# Reshaping a minibinder against a phage helix-turn-helix protein

A lone tyrosine stands out among the mostly small, polar and charged residues of the binding site on this target, a helix-turn-helix DNA binding domain protein from an unclassified Caudoviricetes phage. All structures and outcomes described here are computed predictions that no experiment has checked.

Target sequence: MKATLNGVEVEGTPEELATLIRTYSEPTAPQSVSSRLTPKQAEVYHALQQFSNGAHYSLVAEATGLEAGVVNSRLNDIVKSYSDKLIQRIGSGVFKVVG

The starting minibinder has 89 residues: STLPERFARNKKRVTAAVLRLERNIAKAKTIKSKKAKIALLEKGIALVERAIKRLAKFPDSETRNAHIKGGHNEQEFAREEIAKIKAAN

In silico complex, binder last:
């Protein structure tokens, strides 16, 4: 089974790839900002993070399989709850992970 | 149509209204007249409000409340834009 992680093609058994994906998807630093988020917030945060220049919430909705209105609400909640320290709204419906 | 189908359509109606308001915000930037800019933004705010009010009639649920909140957030953004336009002189 083959998969691509951050532009690198990897090959292994389903269990090996699942382990790699969990390891690779772990916070890059201890006490990452994602550990402070609820599971629902973390879902949209990590999806948004894959867009280095930010994204409209509809793209995040496509990436997560969530409804656009749900994603919009959750991203705005993160913006407000963390005073723009985790996610910034950079335009009408457009969000970017800080950093 | 069933209650779930009507709920789904009304959630989509809120999303569509929010997208229209976003387009109105973008279009307002190309309009010279302050009065015309404000009218266009207020039209979009009203469209979102009507969609929210219809969705609010459905049973309380997390997804219903999320869509309503998303709509209110975009209205707030548009109202901030209106305030900037009014203060530009």
């Amino acid at each position: 089974m083959k998969a691509t992680l951050n532009g690198v093609e990897v090959e292994g058994t389903p269990e090996e790839l699942a382990t790699l994906i969990r390891t690779y998807s772990e916070p890059t630093a201890p006490q990452s900002v994602s550990s402070r988020l609820t599971p629902k917030q973390a879902e949209v945060y990590h999806a948004l993070q894959q867009f280095s220049n930010g994204a409209h919430y509809s793209l995040v909705a496509e990436a997560t399989g969530l409804e656009a209105g749900v994603v919009n609400s959750r991203l705005n909640d993160i913006v407000k709850s963390y005073s723009d320290k985790l996610i910034q709204r950079i335009g009408s419906g457009v969000f970017k992970v800080v950093g | 149509s069933t209650l779930p189908e009507r709920f789904a359509r009304n959630k989509k109606r809120v999303t569509a209204a929010v997208l229209r308001l976003e387009r109105n915000i973008a279009k307002a930037k190309t309009i010279k007249s302050k009065k015309a800019k404000i009218a266009l933004l207020e039209k979009g705010i009203a469209l979102v409000e009507r969609a929210i009010k219809r969705l609010a009639k459905f049973p309380d649920s997390e997804t219903r409340n999320a869509h309503i909140k998303g709509g209110h957030n975009e209205q707030e953004f548009a109202r901030e834009e209106i305030a900037k336009i009014k203060a530009a002189n």

It meets the target through helices 1 and 3. Every change is made in the binder, and each mutant is built on and compared with the template, the best design so far.

## The polar contacts of helices 1 and 3

The first mutant changes Lys69 to Glu in helix 3, where the lysine forms a salt bridge with target Asp77. Binding is predicted to stay about the same, and the template is kept. The glutamate sits near the like charge of Asp77 but hydrogen bonds to target Ser73, which may offset the lost bridge.

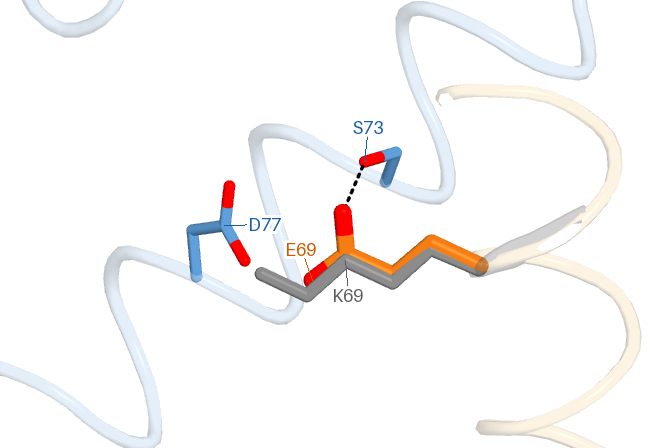
Lys69 to Glu near target Ser73 and Asp77, with the old side chain gray, the new one orange and target residues blue. Throughout, dashed lines are the polar contacts of just the one model drawn; the text counts only contacts that most of the models share.

Next come Glu22 to Ala and Phe77 to Leu. Glu22, in helix 1, hydrogen bonds to target His56 and Tyr57 and rests against His56 and Ser92, while Phe77, in helix 3, lies on target Arg89 and Ser92. The computed call is binding greatly weakened relative to the template. No reliable bound arrangement emerges, and losing either the carboxylate or the flat ring could be responsible.

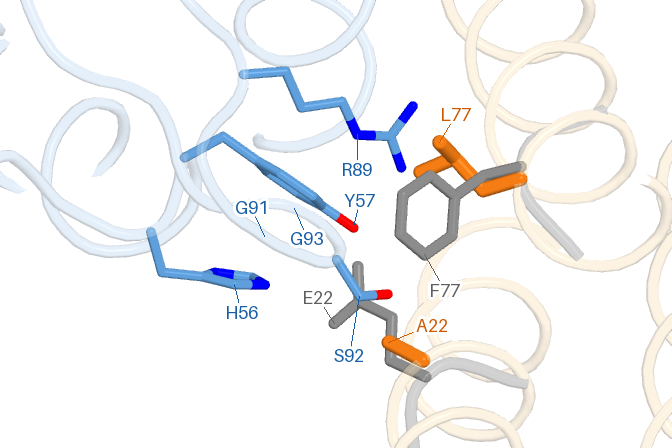
Glu22 to Ala and Phe77 to Leu, overlaid on the template's pose, near target His56, Tyr57, Arg89 and Ser92.

Glu22 to Tyr replaces the same hydrogen-bonding acid, and Glu76 to Lys alters a helix 3 residue that pairs with target Lys80. Our computational screen predicts much weaker binding. The mutant's placement is uncertain, but a bulky ring at 22 and facing positive charges at 76 are both plausible causes.

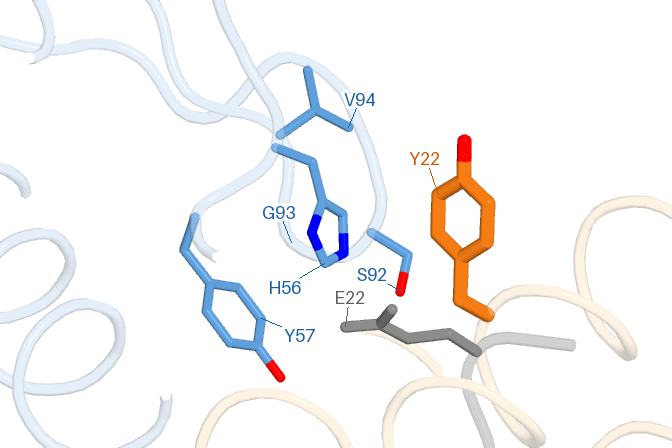
Glu22 to Tyr near target His56, Tyr57 and Ser92.

## Helix 3 and the target's strands

Asn73 to Ser shortens a side chain that leans on target Asn76 and hydrogen bonds to Lys80. With it, Phe77 to Tyr adds a hydroxyl to the ring over target Arg89 and Ser92. The pair appears to improve modelled binding, and this mutant becomes the template. Ser73 still touches Asn76 but loses the hydrogen bond, and Tyr77 keeps the same neighbors, so the contacts do not explain the gain.

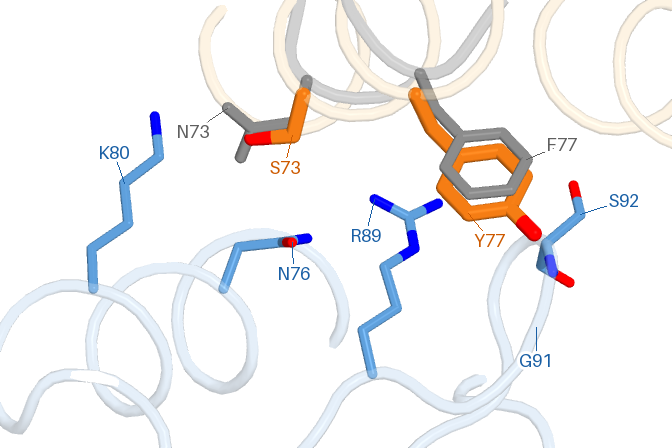
Phe77 to Tyr and Asn73 to Ser near target Asn76, Lys80, Arg89 and Ser92.

Glu74 to Asn and Tyr77 to Arg both face target Arg89 and Ser92. The glutamate pairs with the first and hydrogen bonds to the second, and the ring covers both. The predicted verdict is a large loss of binding, with no dependable structure for the complex. Removing an acid and adding a base beside Arg89 probably creates repulsion.

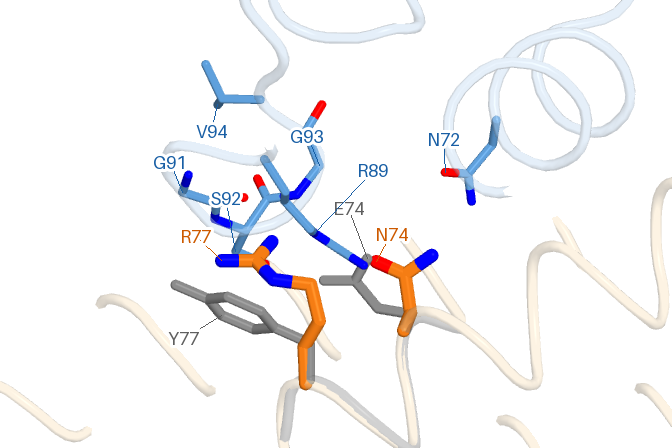
Glu74 to Asn and Tyr77 to Arg, overlaid on the template's pose, near target Arg89 and Ser92.

Tyr77 to Phe takes the hydroxyl off that ring, while Glu49 to Asp shortens a helix 2 residue with no lasting target contact. The screen predicts essentially unchanged binding, so Glu49 and Tyr77 stay. Phe77 covers target Arg89 and Ser92 as before, suggesting that the ring matters more than its hydroxyl.

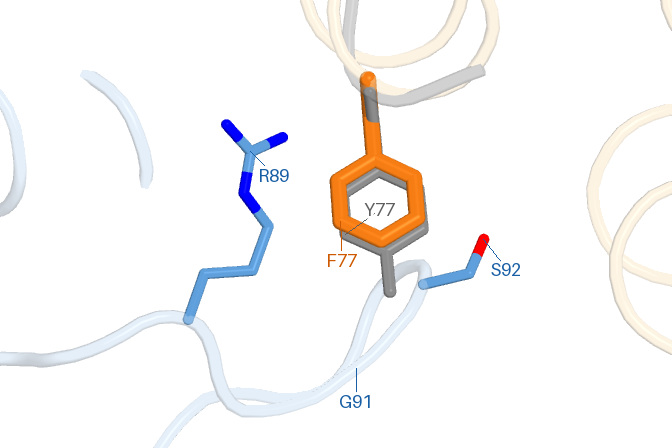
Tyr77 to Phe near target Arg89, Gly91 and Ser92.

Glu22 to Tyr, at the link to target His56 and Tyr57, now comes with Ser73 to Arg, beside target Asn76. These changes are expected to impair binding severely. The model cannot settle on a complex. Tyrosine may fit poorly at 22, though the arginine also brings positive charge toward target Lys80.

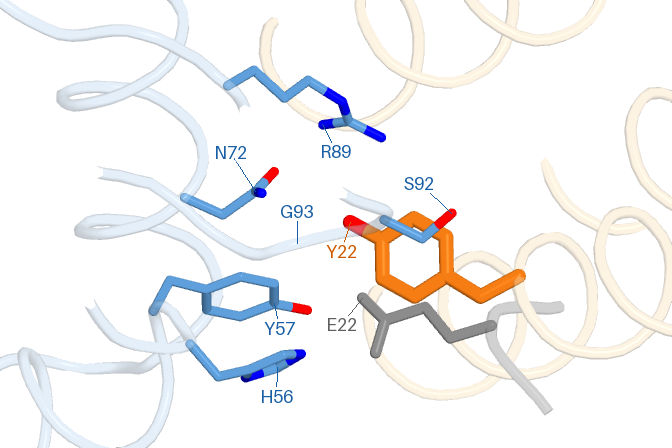
Glu22 to Tyr near target His56, Tyr57 and Ser92.

## Around target Glu67 and His56

His67 to Asp replaces a helix 3 ring lying against target Glu67 and Gly69, and Ser73 to Asn restores the original residue beside target Asn76. Predicted binding falls far below the template's. Asp67 only grazes target Gly69 and Val70, and binder Glu22 loses its hydrogen bond to Tyr57, although binder Thr63 now nestles against Glu67. Asn73 regains its bond to target Lys80, so the likelier cause is an acid replacing a ring near the acidic Glu67.

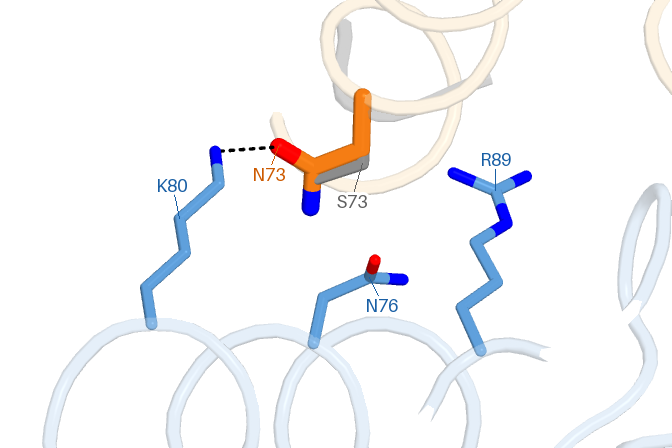
Ser73 to Asn near target Asn76 and Lys80.

Lys11 to Glu reverses the charge of a helix 1 residue that forms a salt bridge with target Glu67. In the screen, this single change is predicted to weaken binding sharply. No convincing complex forms, most likely because attraction has become repulsion. Charge reversal is evidently far more costly here than at binder position 69.

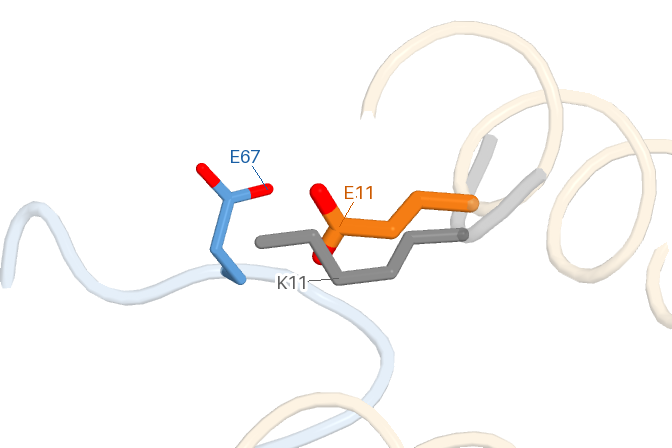
Lys11 to Glu near target Glu67.

Glu22 to Gln neutralizes the partner of target His56 and Tyr57, and Glu76 to Lys reverses the partner of target Lys80. Together they appear to impair computed binding greatly, leaving the binder's position unresolved. Glutamine keeps glutamate's shape, so charge is the likely issue, at one position or both.

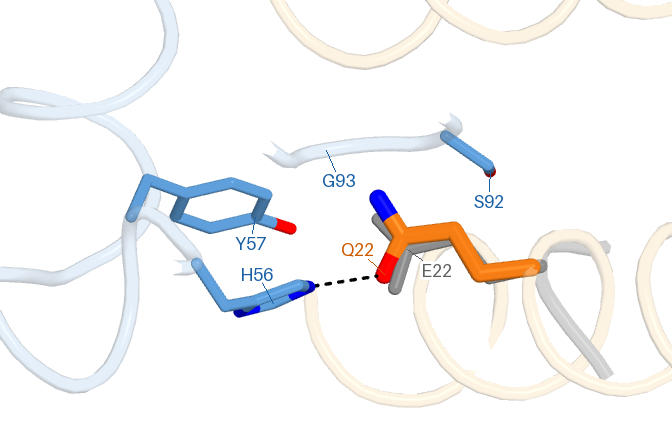
Glu22 to Gln near target His56 and Tyr57.

Glu22 to Asp shortens the acid facing target His56 and Tyr57, while Lys69 to Asp removes the contact and salt bridge with target Asp77. The computed call is much weaker binding, without a trustworthy docked structure. Since position 69 tolerates glutamate, lost reach at 22 is a reasonable suspect, though Asp69 may contribute.

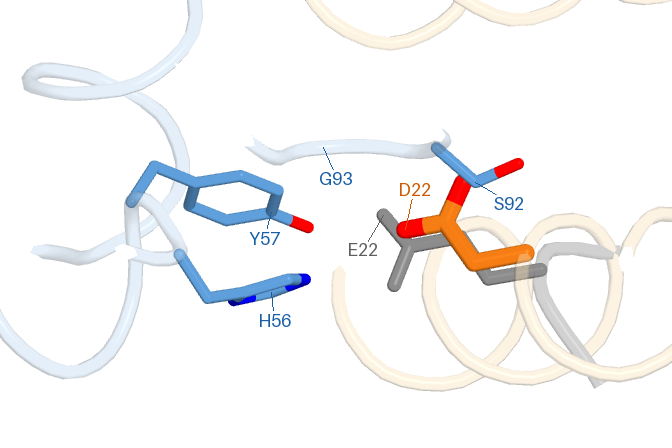
Glu22 to Asp near target His56 and Tyr57.

## Along the length of helix 3

Glu62 to Arg and Lys69 to Ile change the residues that form salt bridges with target Lys40 and Asp77, respectively. The screen predicts a steep drop in binding and finds no clear placement. Arg62 would face a like charge, and isoleucine could not make the polar contacts that lysine and glutamate make at 69.

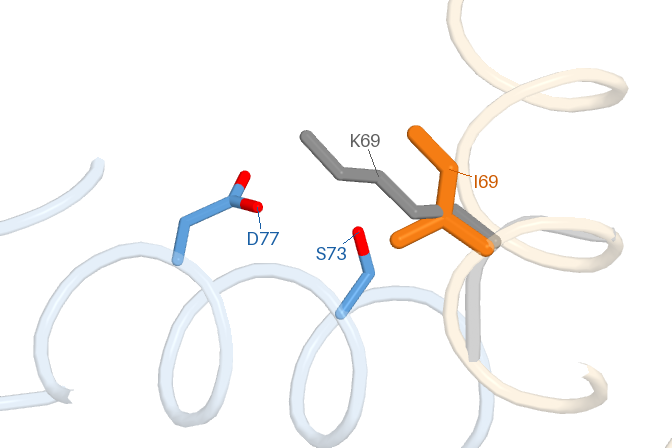
Lys69 to Ile near target Ser73 and Asp77.

Tyr77 to Asp, made alone, swaps the ring over target Arg89 and Ser92 for a small acid. This is expected to impair binding greatly. Although aspartate could in principle pair with arginine, no well-defined complex results, suggesting that this patch needs a broad, flat surface more than an opposite charge.

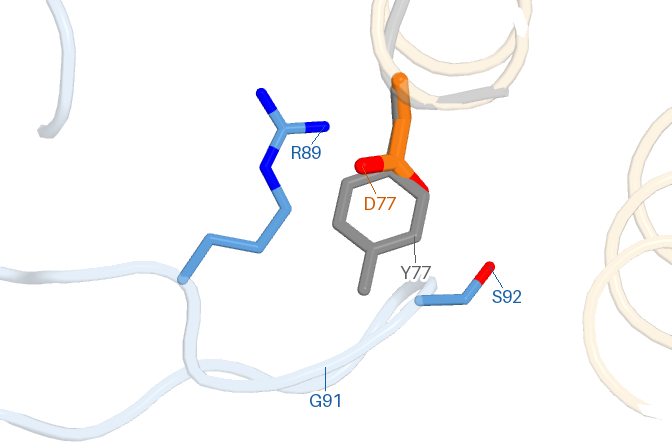
Tyr77 to Asp near target Arg89, Gly91 and Ser92.

Gly70 to Phe adds a large side chain where only the backbone of helix 3 hydrogen bonds to target Asn72. Predicted binding is far stronger, and this mutant becomes the template. The ring settles against target Tyr57, Gly69 and Asn72. Binder Glu22 trades its contact with Ser92 for one with Tyr57, and binder Glu74 gains a hydrogen bond to Asn72. Phenylalanine probably fills a gap that glycine left open, and it also suits a helix better.

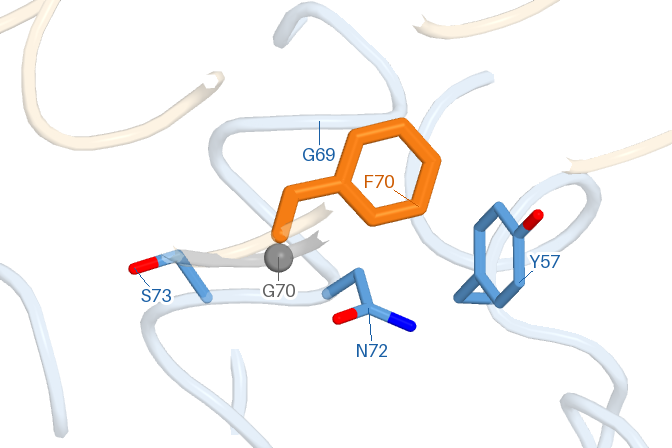
Gly70 to Phe near target Tyr57, Gly69, Asn72 and Ser73.

Glu76 to Arg alters the partner of target Lys80. Alongside it, Tyr77 to Gln removes a ring that now spans target Arg89, Gly91 and Ser92 and hydrogen bonds to the Ser92 backbone. The screen predicts much poorer binding, and the docking becomes unreliable. Charge repulsion and lost aromatic surface could each account for this.

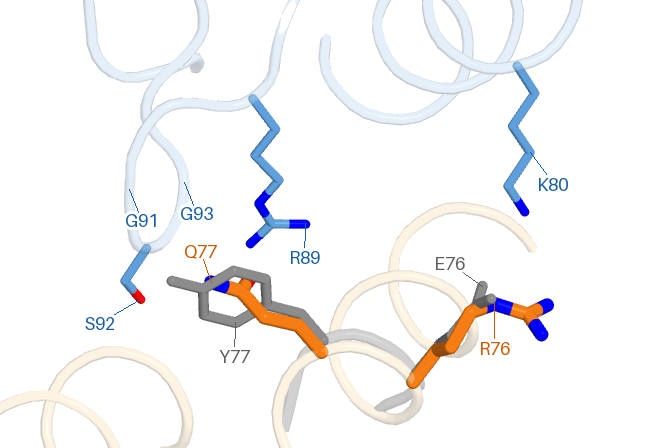
Tyr77 to Gln and Glu76 to Arg, overlaid on the template's pose, near target Lys80, Arg89 and Ser92.

## The faces toward target Tyr57 and Lys80

Glu22 to Asn and Glu76 to Gln put amides in place of the acids that engage target His56, Tyr57 and Lys80. They appear to weaken modelled binding drastically, and no credible complex remains. Amides can still hydrogen bond, so these sites may need the charge or, at 22, the length.

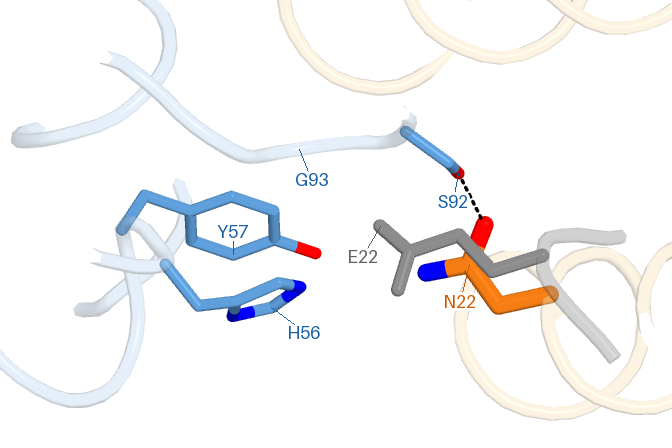
Glu22 to Asn near target His56 and Tyr57.

Ser73 to Glu adds an acid beside target Asn76, while Glu76 to Tyr removes the one paired with target Lys80. The computed call is a large loss. Glu73 takes over the salt bridge and hydrogen bonds to Asn76, but lies close to the like charge of target Asp77, and Tyr76 finds no steady partner. Binder Ala66 gains a backbone hydrogen bond to target Ser73, yet binder Glu74 loses its bond to Asn72, and Tyr77 loses Gly91 and its bond to Ser92. Relocating the acid seems to disturb the neighboring contacts.

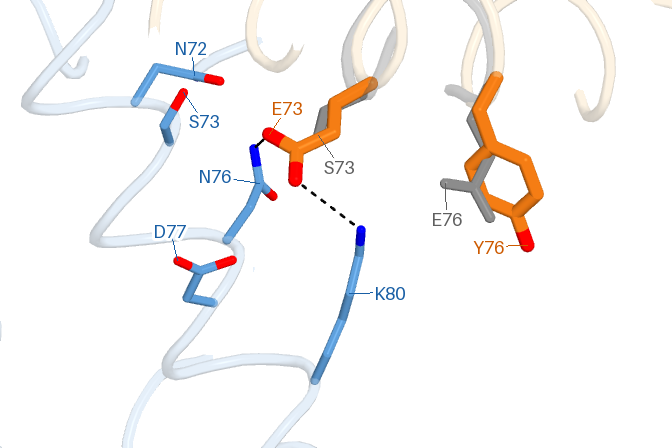
Ser73 to Glu and Glu76 to Tyr near target Asn76, Asp77 and Lys80.

Val18 to Ala trims a helix 1 residue that just brushes target Tyr57, and Ser73 to Asn lengthens the one against target Asn76. The screen predicts stronger binding, and both changes enter the template. Ala18 remains marginal, while Asn73 keeps the Asn76 contact and hydrogen bonds to target Asn72 and Lys80. Those bonds may explain the gain, but neither change is tested alone.

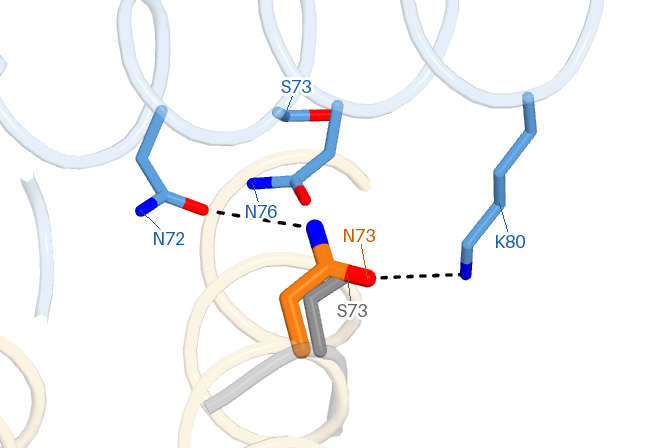
Ser73 to Asn near target Asn72, Asn76 and Lys80.

Glu22 to Trp and Glu62 to His put rings in place of the acids facing target His56, Tyr57 and Lys40. Binding is expected to suffer greatly, and the template stands. The model cannot place this mutant with any certainty, perhaps because tryptophan crowds its site and histidine is a poor partner for lysine.

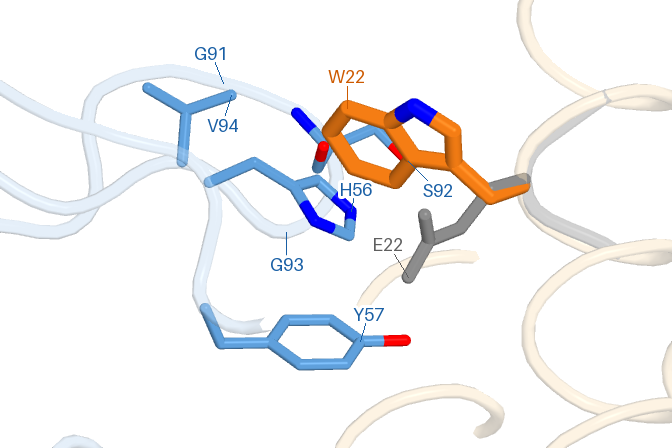
Glu22 to Trp, overlaid on the template's pose, near target His56, Tyr57 and Ser92.

## The whole interface

The best design carries Val18 to Ala, Gly70 to Phe and Phe77 to Tyr, with position 73 back at asparagine. Its interface is modelled with confidence, and it is predicted to bind far better than the starting design.

Final sequence: STLPERFARNKKRVTAAALRLERNIAKAKTIKSKKAKIALLEKGIALVERAIKRLAKFPDSETRNAHIKFGHNEQEYAREEIAKIKAAN

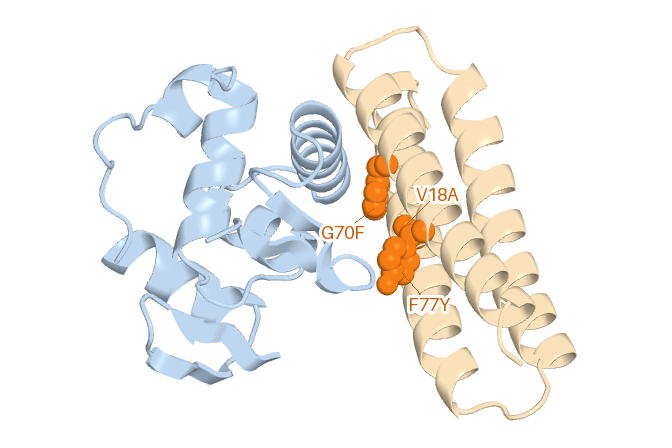
The final complex, with the target pale blue, the binder pale orange and side chains that differ from the start as orange spheres.

The predictions favor aromatic rings at binder positions 70 and 77. Phe70, against target Tyr57, Gly69 and Asn72, gives the clearest gain, and either tyrosine or phenylalanine serves at 77, over target Arg89 and Ser92. Between them, binder Asn73 and Glu74 supply hydrogen bonds to target Asn72, while binder Ala66 and His67 fit against target Val70, Gly69 and Glu67.

Around this center, the predictions favor complementary polar groups: binder Lys11 for target Glu67, Glu22 for His56 and Tyr57, Glu62 for Lys40 and Glu76 for Lys80. Binder Glu80 also pairs with target Arg89 in the final model. Of these, only Lys11 is changed alone, so the case for the acids is less direct. Position 69 is more forgiving, accepting lysine or glutamate. The models argue against acids near target Glu67, bases facing target Lys40, Lys80 or Arg89, a non-aromatic residue at binder position 77, and every tested replacement of binder Glu22.